The target is a type II toxin-antitoxin system VapC family toxin from Bacteroidota.

Target sequence: MNGNKVVLDSNIIIYLTKKQVEGTFLLNYDEVYVSIVAYMEVLGFHFTDPQEQQGTEEFLRQVEIIHTDFLIADFVIGYRKTRKIKLPDAITLATARRLNADLITVNEQDFRGLDPLVRIVVPPLIDR

Starting antibody Fv, with heavy (HC) and light (LC) chains each numbered sequentially: VH: EVQLVESGGSVVQPGRALRLSCAASGIELFLQAMYWVRQAPGKGLEWLGVISAFRRSTYYADSVKGRFTISRDNSKNTLYLQMNSLRIEDTAVYYCAKGFRSRGRPYYVIDVWGQGTTVTVSS VL: QSVLTQPRSVSGSPGQSVTISCTGTSSDVGGYYYISWYQQHPGKAPKFMIYDDSIRESGVPDRFSGSKSGNTASLIISGLQAEDEADYYCSSSEDDTVHVFGGGTQLTVL

A model of the two together, with the target as the first chain:
Amino acid sequence: MNGNKVVLDSNIIIYLTKKQVEGTFLLNYDEVYVSIVAYMEVLGFHFTDPQEQQGTEEFLRQVEIIHTDFLIADFVIGYRKTRKIKLPDAITLATARRLNADLITVNEQDFRGLDPLVRIVVPPLIDR
Amino acid sequence: EVQLVESGGSVVQPGRALRLSCAASGIELFLQAMYWVRQAPGKGLEWLGVISAFRRSTYYADSVKGRFTISRDNSKNTLYLQMNSLRIEDTAVYYCAKGFRSRGRPYYVIDVWGQGTTVTVSS
Amino acid sequence: QSVLTQPRSVSGSPGQSVTISCTGTSSDVGGYYYISWYQQHPGKAPKFMIYDDSIRESGVPDRFSGSKSGNTASLIISGLQAEDEADYYCSSSEDDTVHVFGGGTQLTVL
């Protein structure tokens, strides 16, 4: 456990607001964070349901947002030298590393093995 | 639209217990930092405590610590204040409220209030 | 616990401007914390007016404004109207644990 801290990627936030994962996984953590790039990706998402958009906006008003800095940038540079990884994903992983936090995602394969000091967590999906 | 509606206020004797409820609509309470604030007759606002967003962690003002407990029932979308060992000075209007983080900052601002419920402690 | 000090009362005539102050220690007001302001009419719940020292909540008339300088935050009400007669509270929070309210200021419109 990385001090009971968690960073959520953008897809996990969308899954939460669409009720595709249960939010009870958050009970395992004392601190919940979102990178500024995940924030931008989520609020830039085109919601067809206004209630989903409002719920997502209200959720994001409850979490601490982490901006990039040169410490995060150094991690991102290292990741991108090691692997083809999209810049937003690299920033999200680097944010988790910078905070000594777990990363929660639905796309474990994008992150697997890239930073051994960041625990990747995939919560169970809710059956449809 | 977010609405918070308190209930359960009554007249009770000192030493007794009382549970207040706060029913929420337009939001999911699990996802919110939720607060209790009281106001004694003719006095100012007094923060009592908070239950953290996403968690069961609670924090209390020294004046009520050990006597009051904040909880929520996510299935009923309802916040509770359990008040034990009530004292005459606990006489007040009790408000529930919710917070938000402005621009992702590490603090909350209280933005939505219920209408309040009145507790009178007298012998 | 932090202390936010407000005057007990202020008064003004319709059309005038009034200022309500909220003074704390450097750790409460001048250094680390943002101030919010609440309006409360008799028998009513507080109404959220200003946050982050100076940002008006949606629907709050622009004659209400906030500022902060040093250890003192100010709520400024211009073009004073009878309906502005109320109690006003400042508040601050360090994180998701402790909230502090000022003692409140009664505004009388004469």

All structures and binding effects described here come from computation, and none has been measured.

Trial 1 makes HC R55K in CDR-H2, which is predicted to be neutral. Arginine rests against target Asp30 and hydrogen-bonds to its backbone, while lysine keeps only the packing. Another long, positive side chain appears to be an adequate substitute beside this acidic loop residue. The starting design remains the incumbent.

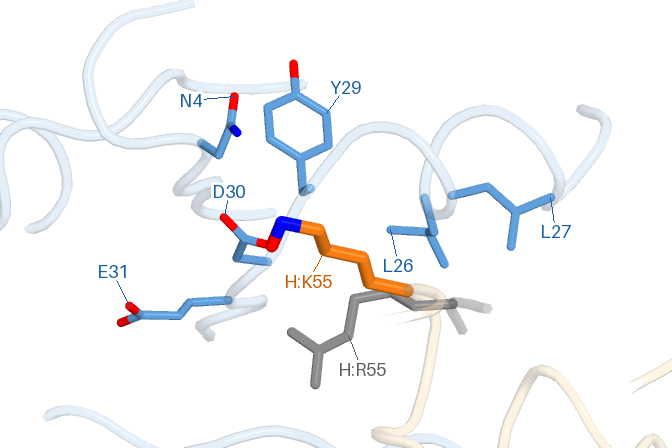
HC R55K, with the old side chain in gray, the new one in orange and target residues, including Tyr29, Asp30 and Glu31, in blue. Only one of the repeated predictions is pictured each time, with dashes for its possible hydrogen bonds; the text follows the consensus of the predictions, so the two can differ.

In trial 2, HC G104M, predicted affinity decreases. The CDR-H3 glycine forms a backbone-to-backbone hydrogen bond with Ile65 on a target strand, whereas methionine makes no lasting contact. Nearby HC Arg101 loses its hydrogen bond to the target Gln62 backbone and its packing against Val63. New interactions, including a salt bridge from HC Arg101 to target Glu64, apparently do not compensate, and the mutation is dropped.

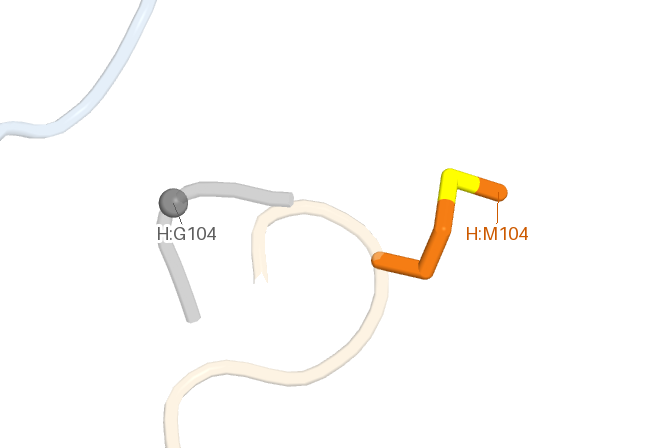
HC G104M, with the old binder superimposed on the new pose.

Trial 3 introduces HC Y108E in CDR-H3 and leaves predicted affinity about the same. Tyrosine lies against target Gln62 and hydrogen-bonds to its backbone, and glutamate does neither. The salt bridge between HC Glu28 and target Lys19 also disappears, which suggests that these interactions contribute little overall. The incumbent stays.

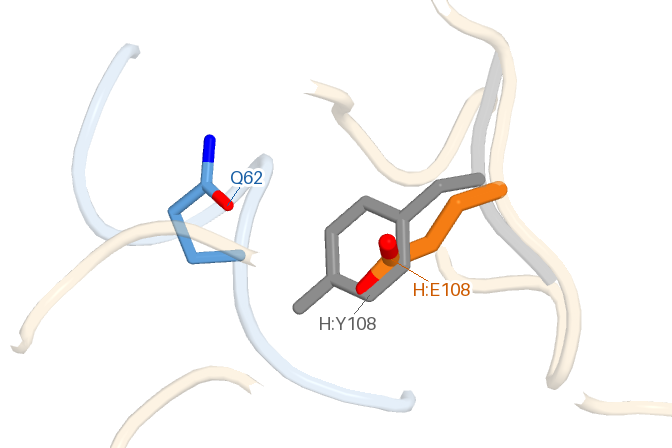
HC Y108E beside target Gln62.

Trial 4, HC R101F in CDR-H3, is predicted to impair binding severely and is rejected. Phenylalanine preserves the main-chain hydrogen bond to target Arg61 and the packing against Gln62 and Val63. It cannot, however, replace the hydrogen bond from the arginine side chain to the target Gln62 backbone. Gln62 lies at the end of a helix, where exposed carbonyls suit a positively charged donor, so losing both donor and charge is a likely cause.

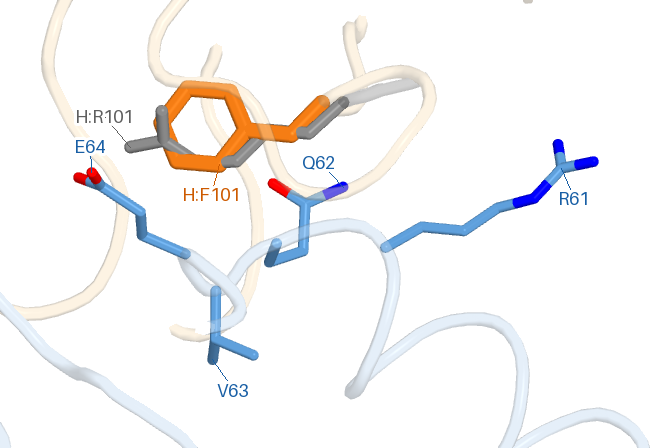
HC R101F with target Arg61, Gln62, Val63 and Glu64.

Trial 5 tests HC Y108W, which performs about as well as the incumbent in silico. Tryptophan keeps the packing against target Gln62 but gives up the tyrosine's hydrogen bond to its backbone. That bond again looks dispensable, and the larger ring brings no evident advantage. The mutation is not kept.

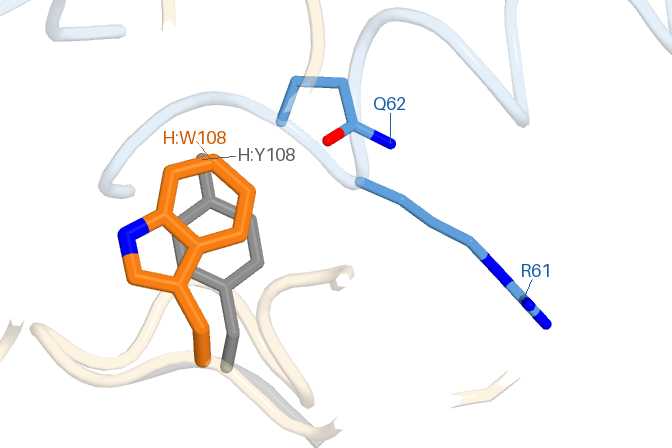
HC Y108W near target Arg61 and Gln62.

HC R56I, in trial 6, is predicted to be neutral and is set aside. The CDR-H2 arginine leans on Leu27 in a target helix, while the shorter isoleucine only grazes it. A hydrophobic side chain suits leucine in principle, but this one seems to lack the reach to benefit.

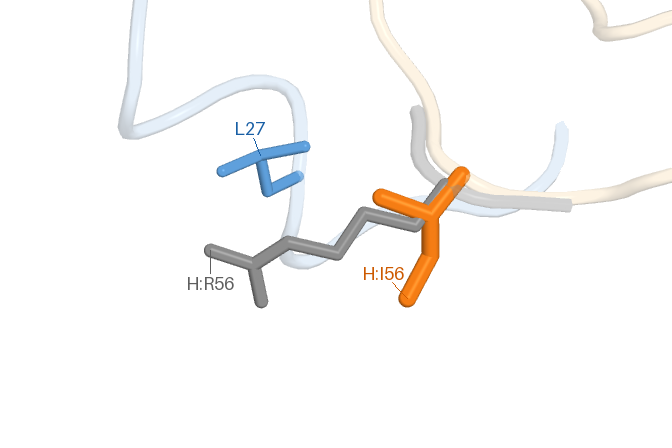
HC R56I beside target Leu27.

Trial 7, HC G104Y, underperforms in silico. Like methionine, tyrosine loses the main-chain bond to target Ile65 and finds no stable partner, and HC Arg101 again loses its bond to the target Gln62 backbone. The shared pattern suggests that a substitution here disturbs the neighboring stretch of CDR-H3. Glycine is retained.

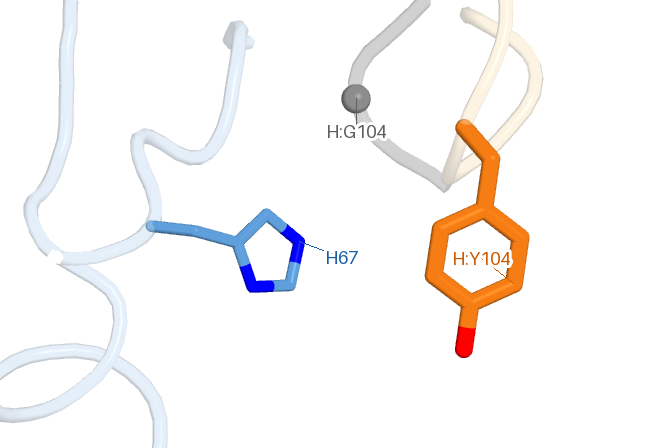
HC G104Y near target His67, with the old binder superimposed on the new pose.

With HC P106S in trial 8, predicted affinity is essentially unchanged. Proline and serine each make only glancing contact with target Glu64. CDR-H3 does not appear to depend on the rigidity of proline here, and the incumbent stands.

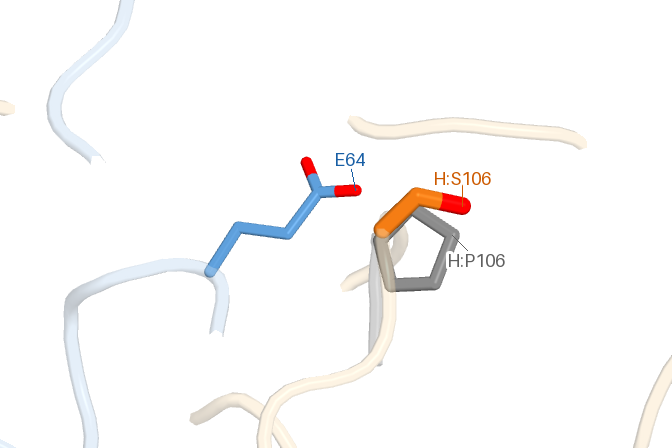
HC P106S beside target Glu64.

Trial 9 makes HC G104S, which is predicted to be deleterious and is discarded. Even this small side chain costs both the bond to target Ile65 and the bond from HC Arg101 to the target Gln62 backbone. Since serine behaves like methionine and tyrosine, the loop probably needs a backbone conformation, or a closeness of approach, that only glycine readily allows.

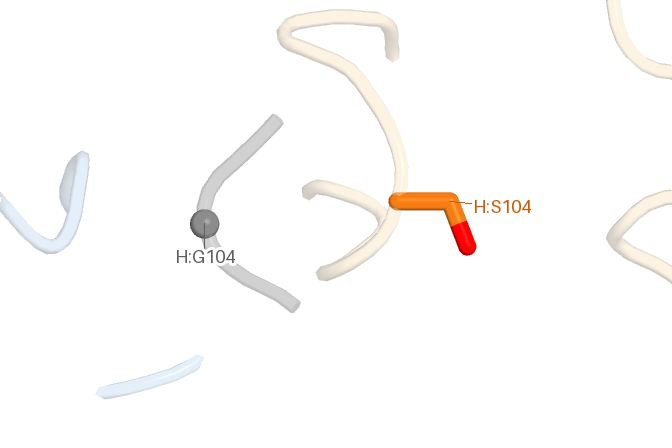
HC G104S, with the old binder superimposed on the new pose.

In trial 10, HC F54I in CDR-H2 is predicted to impair binding. Phenylalanine sits in a largely hydrophobic patch formed by target Leu26, Val32, Phe59, Gln62 and Val63. Isoleucine holds on to Leu26 and Val32 alone, so the smaller, branched side chain seems to fill the site less well. The incumbent is kept.

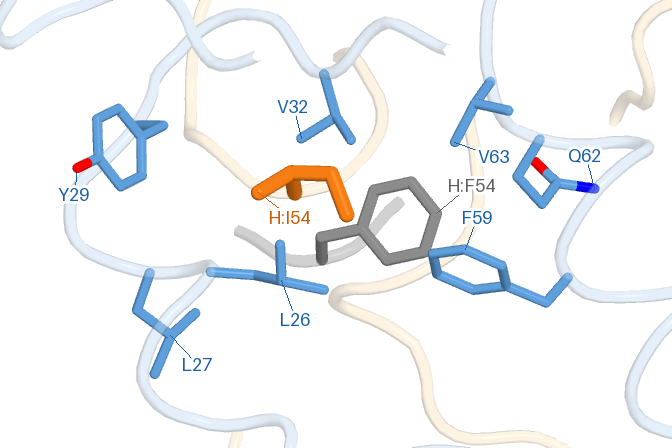
HC F54I among target residues including Leu26, Val32, Phe59, Gln62 and Val63.

Trial 11 substitutes HC F54L, and predicted affinity decreases. Leucine likewise reaches target Leu26 and Val32 but loses Phe59, Gln62 and Val63. Moving the branch point does not restore the fit, which points to the size or flat shape of the ring as important beyond hydrophobicity. Phenylalanine stays.

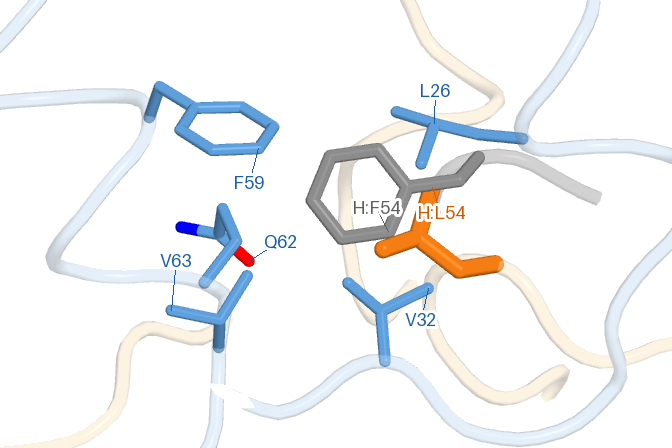
HC F54L with target Leu26, Val32, Phe59, Gln62 and Val63.

Trial 12, LC H99R in CDR-L3, is predicted to be neutral. Neither histidine nor arginine engages the target consistently, so the added charge apparently has no partner. The starting design is still the incumbent.

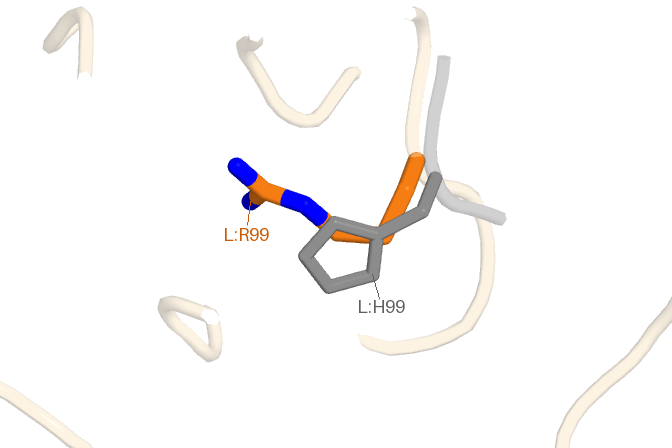
LC H99R, with no target residue close enough to be drawn.

Trial 13 introduces HC S52R in CDR-H2, and predicted affinity increases. Serine has no persistent contact, whereas the longer arginine forms a salt bridge with Glu31 on a target strand. LC Asp96 also comes close to target Glu31, and the new positive charge may ease the repulsion between them. Better charge complementarity is a plausible explanation, and this variant becomes the incumbent.

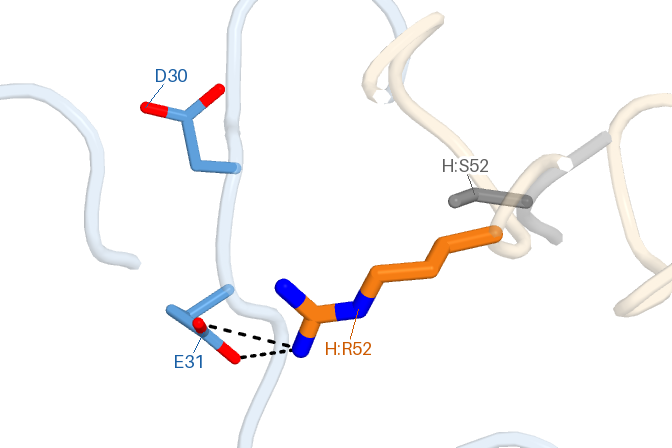
HC S52R with target Asp30 and Glu31.

In trial 14, adding HC K98W to the new incumbent has no appreciable effect on predicted binding. Lysine, at the base of CDR-H3, forms a salt bridge with target Glu58, while tryptophan merely brushes target Arg61 and Gln62. The bridge seems to be worth little, as is common for ion pairs that compete with water. The mutation is not carried forward.

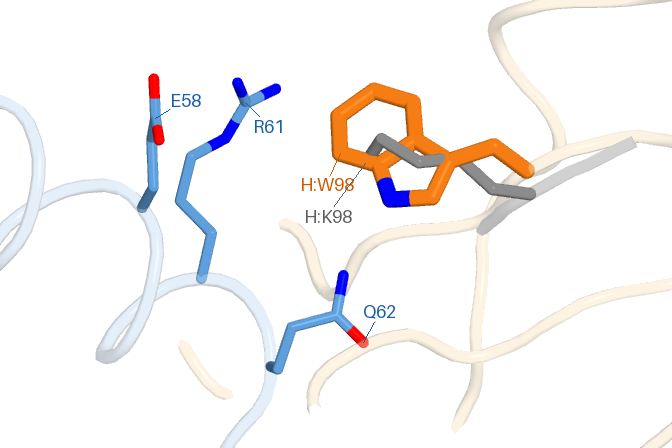
HC K98W with target Glu58, Arg61 and Gln62.

HC Y108V, in trial 15, outperforms the incumbent in silico. In this background the tyrosine only skims target Gln62, and valine has no sustained contact, so the contacts do not explain the gain. Glutamate and tryptophan were tested without HC S52R, which leaves open whether the difference lies in valine itself or in the background. HC Y108V joins HC S52R in the incumbent.

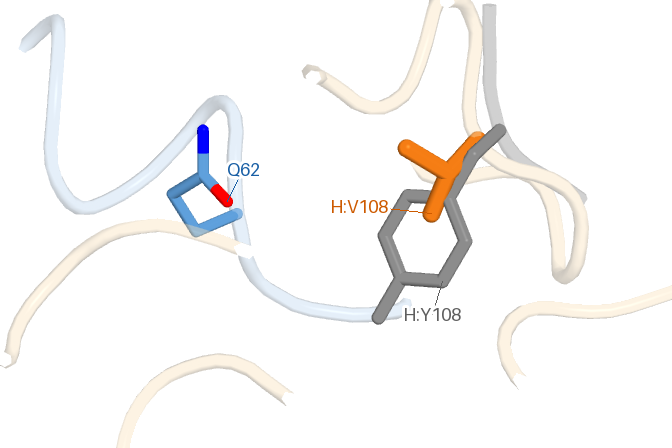
HC Y108V near target Gln62.

Trial 16 adds HC R56G, which is predicted to improve binding and is kept. Glycine gives up the arginine's packing against target Leu27, and the salt bridge from HC Arg52 to target Glu31 disappears as well. These losses do not account for the improvement. Isoleucine also removed the charge but was neutral in the starting design, so one possibility is that the backbone freedom of glycine lets CDR-H2 settle more favorably.

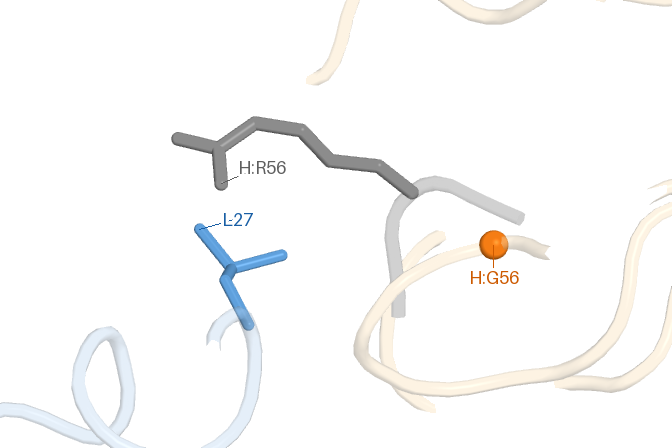
HC R56G beside target Leu27.

The best design overall carries HC S52R, HC R56G and HC Y108V. It is predicted to bind far better than the starting design, and its interface is modelled with confidence.

Final sequences: VH: EVQLVESGGSVVQPGRALRLSCAASGIELFLQAMYWVRQAPGKGLEWLGVIRAFRGSTYYADSVKGRFTISRDNSKNTLYLQMNSLRIEDTAVYYCAKGFRSRGRPYVVIDVWGQGTTVTVSS VL: QSVLTQPRSVSGSPGQSVTISCTGTSSDVGGYYYISWYQQHPGKAPKFMIYDDSIRESGVPDRFSGSKSGNTASLIISGLQAEDEADYYCSSSEDDTVHVFGGGTQLTVL

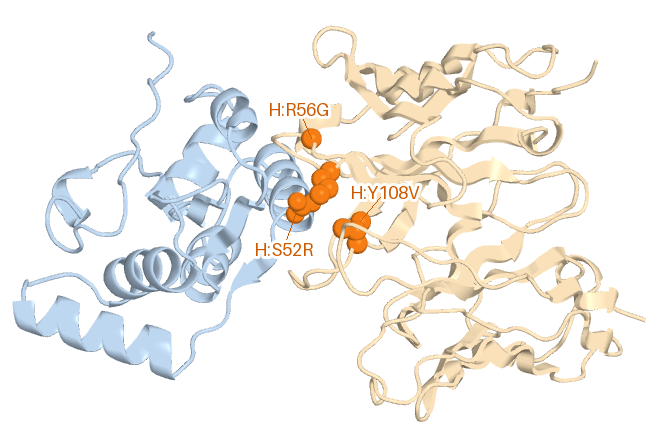
The final complex, with the target in pale blue, the binder in pale orange and side chains that differ from the start as orange spheres.

The predictions favor a binder that grips the backbone of the target from Arg61 to Ile65, where a helix gives way to a strand. HC Arg101 is the most sensitive position tested and appears to need a positive hydrogen-bond donor, as an aromatic ring with similar packing does far worse. HC Gly104 is best left without a side chain, preserving its bond to target Ile65. Around them, HC Gln32 and HC Gly99 hydrogen-bond to target Gln62 and HC Phe100 lies against target Arg61, although none of these binder positions was varied.

On the neighboring hydrophobic surface, the predictions favor the aromatic HC Phe54 over isoleucine or leucine. That comparison comes from the starting design, and in the final complex the ring's steady contacts narrow to target Leu26 and Val32. The untested HC Phe30 covers target Gly23 and Leu27, and HC Leu31, also untested, meets target Phe59.

Near target Asp30 and Glu31, the favored CDR-H2 combines positive side chains with HC Gly56. In the final model, HC Arg55 forms a salt bridge with target Asp30 and hydrogen-bonds to the backbone of Asn28 and Tyr29, while HC Ser57 also bonds to target Asp30. HC Arg52 brings a predicted gain when introduced, though its salt bridge does not persist. Valine is favored at HC position 108 without any steady contact, so more contacts need not mean better predicted binding. The changes to avoid are exchanging HC Arg101 for phenylalanine, adding a side chain at HC Gly104 and making HC Phe54 aliphatic.